Q: What is the target, and where does the binder sit?

A: It is an HPt domain-containing protein from Imperialibacter, possibly just one domain of it. The binder, a 125-residue nanobody, rests against a surface formed by helices. Every structure and outcome here is a computational prediction, and none comes from an assay.

Q: Here is the target sequence: MNTAVTLEQPKPLNIDFSIYTDDDQEFKKELCLLLVDNVKELHAALQESVQAGNLATFSATCHKVAVSIDMIDDHHVNTLIEKVKDAFYAQHPLLIAQYTSRLSAALLQLVIDIEAEIAMR

And here is the starting nanobody: QVQLVESGGGVVQPGRSLRLSCAASGSISSFDIMGWYRQAPGKQRELVASIIILGGWTNYADSVKGRFTISRDNSKNTMYLQMNSLKPEDTAVYYCYAKDSNIEIDDYDEDLLYWGQGTQVTVSS

Backbone model:
């Protein structure tokens, strides 16, 4: 997916909220707010790592928010996380730029998607 | 379709400075990376400097670190390479390049980059 284009309309999440929240709308809201905070933290860490030219902050934050990322289970985001790590390991400026730009856009879209779940109440 | 046009090359004495410009026909915010390569006669093309648009991280060849500075002016859709303390070994054709964020590359597929026509820099006493 092209990361330079405008953010899209909200997309369905992979999360089956009925499993985690048993249709409790207040708990669903609390879960979504936590997920948004963690995705925003990961997005900020990505930008810091690009500025620094290394993965230190991004990798630490991936570990910190791993439960949230696993629960979201977005294949596109998960693939891009791996691609970013590979590009930094290879010290490949073109691939670093490509995948960090795409992951940044995907994380911002994910925030929109999760926030739409909050607003559906 | 993006066009890149370099300017600012010339003949200078060692120790002097030049500033190269790379003007883009479209908004440079649509790129994920821009930079400069150079190629001297009979040598392989080498990366000189790059700037990743997200975050502004710059990368330089060891041979130019501390002497060259890459920068951009989004309002003019222009990237610059300030070259200080020039040496005879900096003599080369300098090419600007850019990668459109819409284009996906694998590994080092430089064929998918936008390239300028090149500008000659000659450092000679």
């Amino acid at each position: 997916m092209n990361t330079a284009v405008t953010l899209e309309q909200p997309k369905p999440l992979n999360i089956d909220f009925s499993i985690y929240t048993d249709d409790d709308q207040e708990f669903k809201k609390e879960l979504c707010l936590l997920l948004v905070d963690n995705v925003k933290e990961l997005h900020a860490a990505l930008q810091e790592s690009v500025q620094a030219g290394n993965l230190a902050t991004f990798s630490a934050t991936c570990h910190k928010v791993a439960v949230s990322i696993d629960m979201i289970d977005d294949h596109h985001v998960n693939t891009l996380i791996e691609k970013v790590k590979d590009a930094f390991y290879a010290q490949h400026p073109l691939l670093i730029a490509q995948y960090t730009s795409r992951l940044s856009a995907a994380l911002l879209q994910l925030v929109i998607d999760i926030e739409a779940e909050i607003a559906m109440r | 379709q993006v066009q890149l046009v370099e300017s600012g090359g010339g003949v200078v004495q060692p120790g002097r400075s030049l500033r190269l410009s790379c003007a883009a026909s479209g908004s440079i915010s649509s790129f994920d990376i821009m930079g400069w390569y150079r190629q001297a006669p009979g040598k392989q093309r080498e990366l000189v400097a790059s700037i990743i648009i997200l975050g502004g991280w710059t990368n330089y060849a060891d041979s130019v670190k501390g002497r060259f500075t890459i920068s951009r002016d989004n309002s003019k859709n222009t990237m610059y390479l300030q070259m200080n303390s020039l040496k005879p070994e900096d003599t080369a054709v300098y090419y600007c390049y850019a990668k459109d964020s819409n284009i996906e590359i694998d590994d080092y597929d430089e064929d998918l980059l936008y390239w300028g026509q090149g500008t000659q820099v000659t450092v000679s006493s």

Numbering runs sequentially along each chain, without an antibody scheme. What does the binder replacement L54F, in CDR2, do?

A: The modelled interface improves, and this candidate becomes the running best. Leucine rests only against target T100, while phenylalanine also reaches L46, Q47, V50 and S104. The larger ring probably buries more of this partly hydrophobic patch.

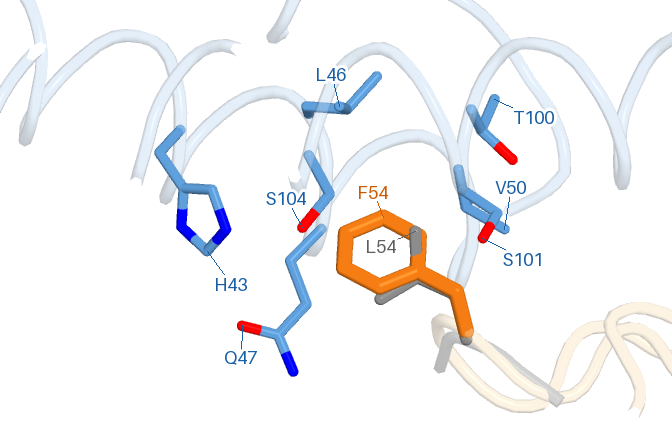
L54F, with the old side chain gray, the new one orange, and target residues including L46, Q47, V50 and T100 blue. Throughout, dashed lines are the polar contacts of just the one model drawn; only those that persist from model to model count as bonds in the text.

Q: What about F54L with G55N next door?

A: The modelled interface deteriorates, so F54 and G55 stay. The binder shifts, leaving L54 against target A105, away from the patch the ring covers. N55 hydrogen-bonds to target S104, but binder D32, I33 and I52 each lose a contact. The new bond may be poor compensation for that packing.

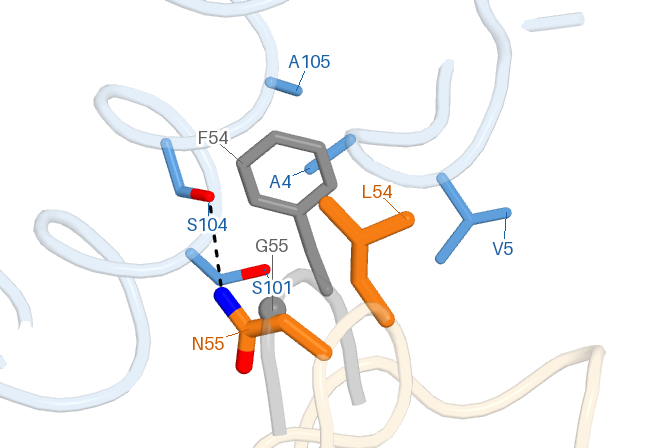
F54L and G55N near target S101, S104 and A105, with the old binder laid onto the new pose.

Q: And N102D with Y108W, in CDR3?

A: The modelled interface holds steady, and neither is kept. Binder residue 102 only grazes target R102, even with a negative charge. W108 retains tyrosine's contact with target H92 but loses L94.

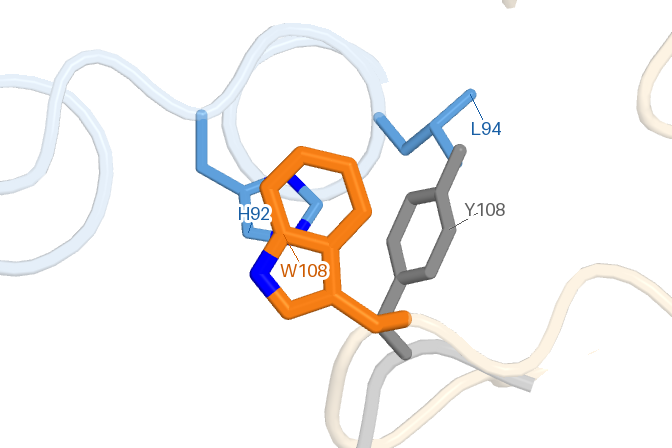
Y108W beside target H92 and L94.

Q: How does W57K in CDR2 fare with E104D in CDR3?

A: This candidate improves the modelled interface, and both replacements join the running best. Tryptophan lies against target V50, G53 and I96, whereas lysine lies along V50 and Q51. The shorter D104 preserves the salt bridge to target R102 and adds a hydrogen bond to Q98, which binder D32 now touches too. Either replacement could be responsible.

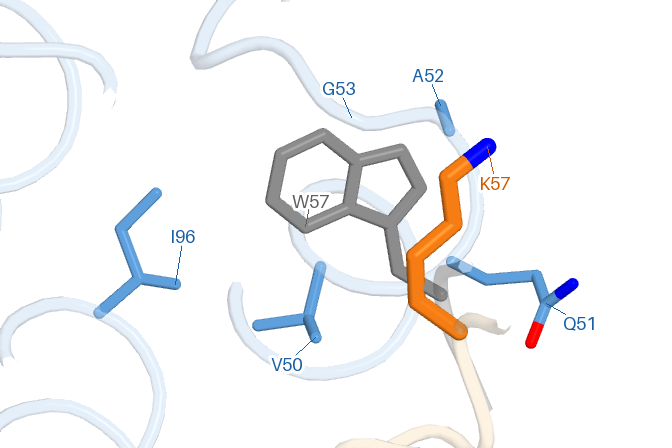
W57K near target V50, Q51, G53 and I96.

Q: What happens with F54I and G55W, both in CDR2?

A: The modelled interface improves greatly, and both are carried forward. Glycine has no side chain to offer, but W55 takes over the patch F54 covered: target H43, L46, Q47, V50, T100 and S104. It also hydrogen-bonds to T100 and makes a backbone hydrogen bond with Q51, while I54 settles against target S101. An indole, broad and able to donate a hydrogen bond, plausibly suits this mixed surface, though the two replacements are not separated.

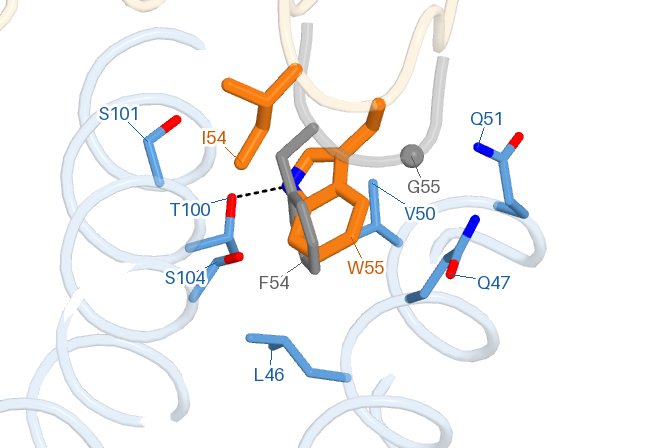
G55W and F54I with target L46, Q47, V50, Q51, T100 and S101.

Q: Next, I105L with D106Y in CDR3?

A: There is little change in the modelled interface, so the running best stands. L105 trades target L95 for L94 and keeps the backbone hydrogen bond with Q98. Y106 loses aspartate's hydrogen bond to target Y99. Elsewhere, binder S101 gains a backbone bond with target R102 as D104 loses its bond to Q98, perhaps an even exchange.

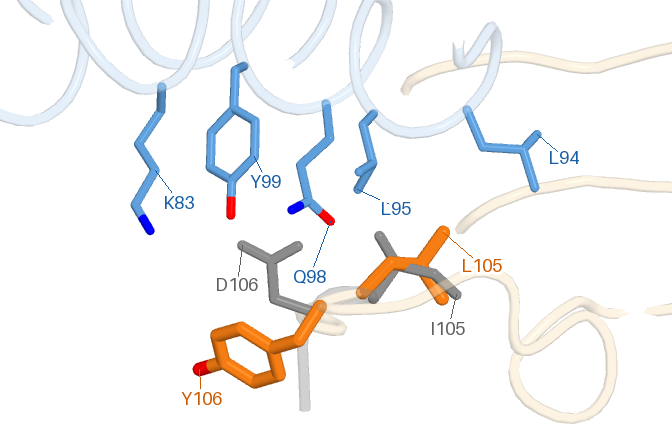
I105L and D106Y beside target L94, L95, Q98 and Y99.

Q: Suppose I105L comes with I52L, in CDR2, instead?

A: Then the modelled interface deteriorates, and the pair is dropped. L52 touches target A97 just as isoleucine does, and L105 again moves from target L95 to L94. These contacts do not explain the decline. The previous candidate tolerates I105L, which casts suspicion on I52L without isolating it.

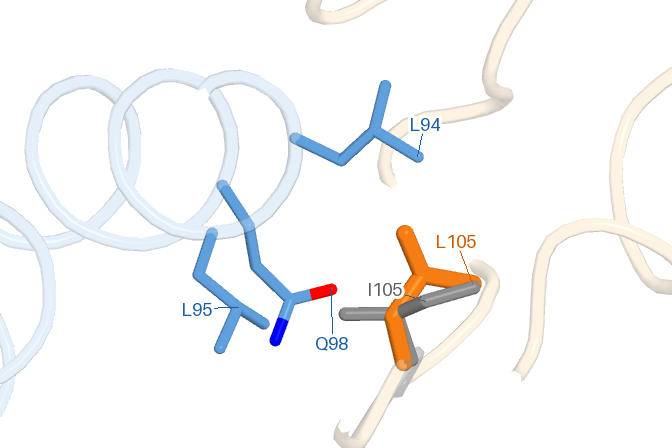
I105L with target L94, L95 and Q98.

Q: What does D106Y do alone?

A: It leaves the modelled interface about the same and is not kept. Tyrosine only brushes target L95 and Y99, and the hydrogen bond to Y99 disappears amid other small rearrangements. That bond appears dispensable.

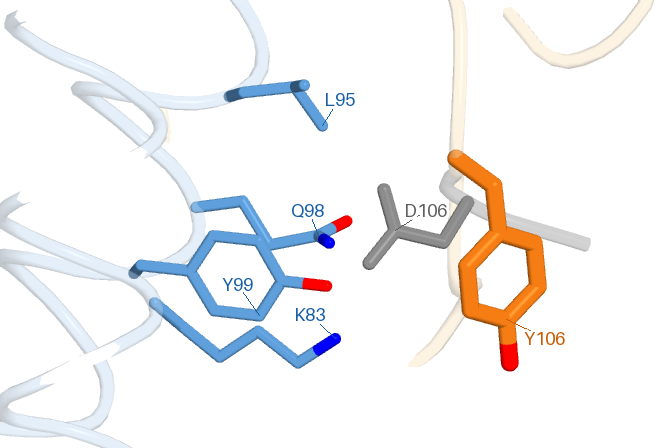
D106Y near target K83, L95, Q98 and Y99.

Q: And I105H?

A: The modelled interface deteriorates sharply, so I105 stays. Histidine gives up both the packing against target L95 and the backbone hydrogen bond with Q98, making a backbone bond with Y99 instead. Since leucine can be tolerated here, an aliphatic side chain probably helps seat the loop against the target's leucines in a way a polar ring cannot.

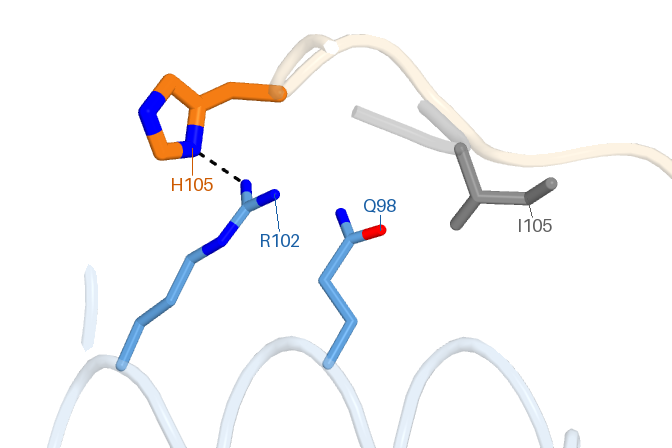
I105H near target Q98 and R102, with the old binder laid onto the new pose.

Q: What about S101G with N102K, earlier in CDR3?

A: The modelled interface is essentially unchanged, and neither is adopted. G101 makes a backbone hydrogen bond with target R102, which serine only skims. K102 comes just within reach of that arginine, where asparagine has no lasting contact.

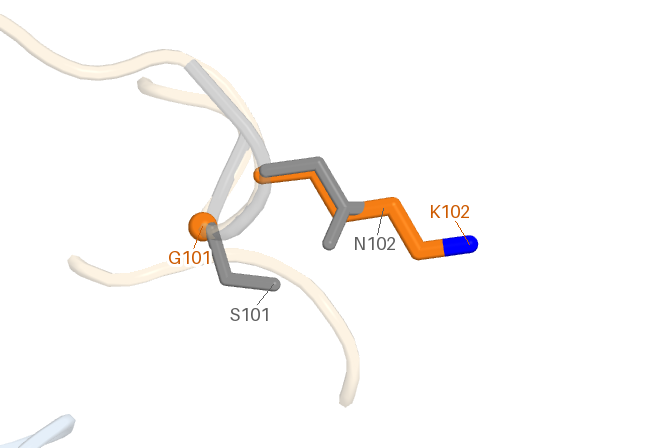
S101G and N102K, with no target residue close enough to be drawn.

Q: And S101G paired with I105L?

A: Again the modelled interface holds level, leaving the running best in place. G101 hardly meets the target. L105 touches target L94 as well as L95 and retains the backbone bond with Q98, so it seems to do isoleucine's job.

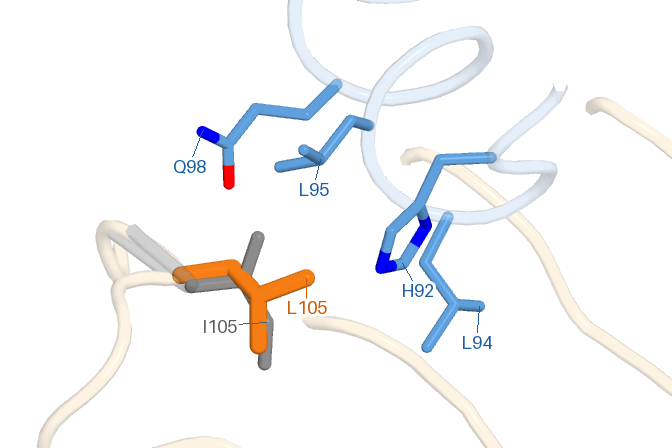
I105L among target H92, L94, L95 and Q98.

Q: How does D106P fare?

A: The modelled interface deteriorates, and D106 stays. Proline loses the hydrogen bond to target Y99, but so does tyrosine, without penalty. The likelier cause is proline's constrained backbone, which may disturb the loop beside binder I105.

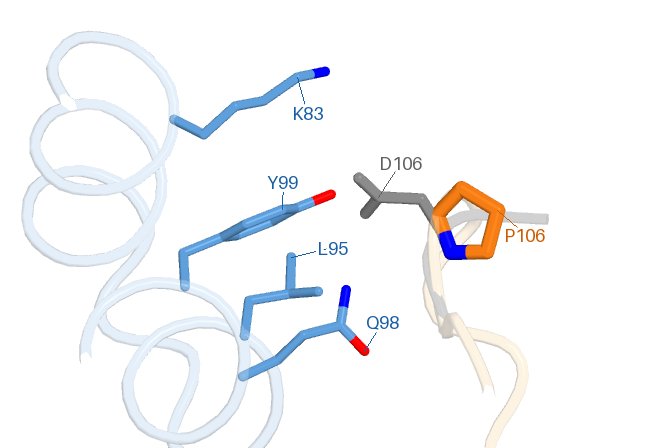
D106P near target K83, L95, Q98 and Y99.

Q: Back in CDR2, what about W55L with K57L?

A: This candidate is discarded, as the modelled interface deteriorates severely. The binder shifts, and L55 retains target Q47, V50 and S104 but loses H43, L46, T100 and tryptophan's hydrogen bonds. L57 still touches target V50 and Q51 but lacks lysine's bond to the Q51 backbone. Reduced coverage and lost polar contacts may both contribute.

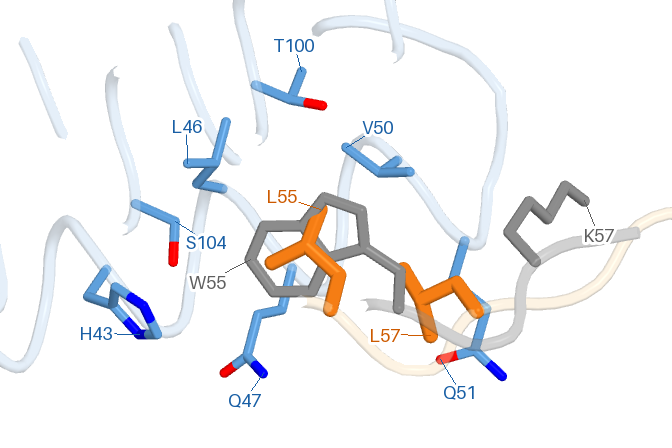
W55L and K57L with target H43, L46, Q47, V50, Q51 and T100.

Q: What follows from I54W with S101R?

A: The modelled interface deteriorates, and neither is kept. W54 reaches beyond target S101 into the patch W55 occupies and hydrogen-bonds to T100. W55 forms other bonds but loses target L46, its bond to T100 and its backbone bond with Q51, suggesting that the rings compete. Binder R101 only grazes target R102, though repulsion between them cannot be excluded.

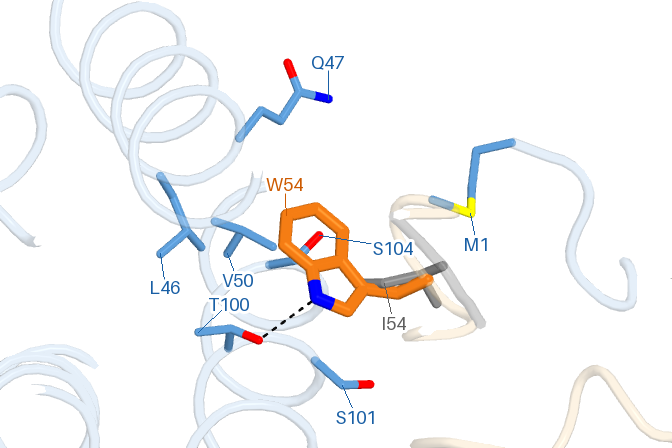
I54W with target L46, Q47, V50, T100, S101 and S104.

Q: And S101G by itself?

A: It makes no appreciable difference to the modelled interface, so serine stays. Either residue has only glancing contact with target R102, so this side chain probably contributes little.

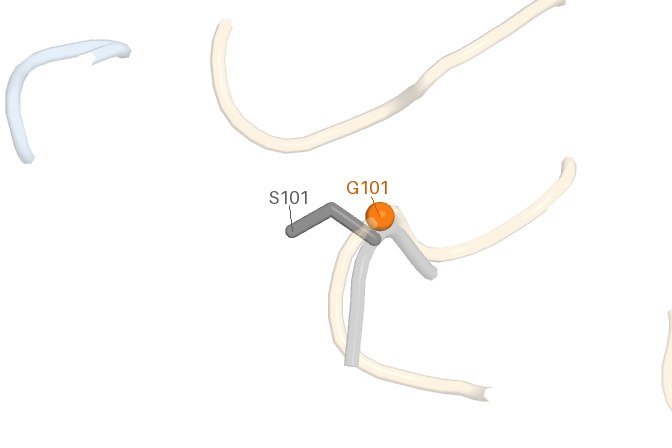
S101G, with no target residue near enough to be drawn.

Q: What does S27E, in CDR1, do?

A: The modelled interface stays much as it is, and the replacement is left out. Neither serine nor glutamate holds a contact with the target. Binder Y108 picks up target L94, without evident benefit.

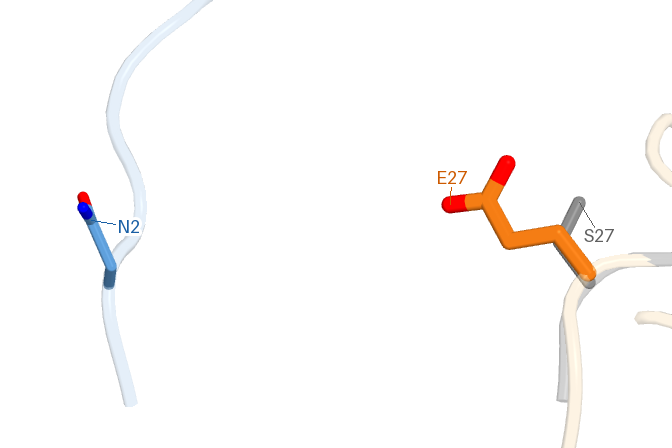
S27E with target N2.

Q: Which design is best overall?

A: The one carrying L54I, G55W, W57K and E104D. Its modelled interface improves greatly on the start and is predicted with confidence.

Its sequence is: QVQLVESGGGVVQPGRSLRLSCAASGSISSFDIMGWYRQAPGKQRELVASIIIIWGKTNYADSVKGRFTISRDNSKNTMYLQMNSLKPEDTAVYYCYAKDSNIDIDDYDEDLLYWGQGTQVTVSS

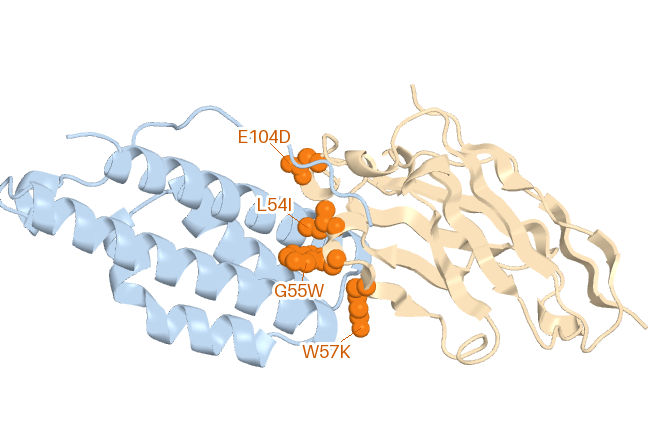
The final complex, with the target pale blue, the binder pale orange, and side chains that differ from the start as orange spheres.

Q: So what does this target want from a binder?

A: In CDR2, the predictions favor one large aromatic ring over target H43, L46, Q47, V50, T100 and S104, best supplied here by W55 with its hydrogen bonds. Flanking it are a smaller hydrophobic I54 and a lysine at 57 that bonds to the target Q51 backbone. Binder D32, I33 and I52 gather around target A97.

In CDR3, they favor an acidic residue at 104 paired with target R102, and an aliphatic residue at 105 against target L94 or L95, with its backbone bond to Q98 intact. Binder K99 and D104 also hydrogen-bond to that glutamine. The replacements at binder positions 27, 102 and 108, and glycine at 101, bring no predicted gain.

The predictions argue against histidine at binder position 105 and proline at 106. On the evidence of paired replacements, they also disfavor leucine at 52, a second bulky ring beside W55, and exchanging W55 and K57 for leucines.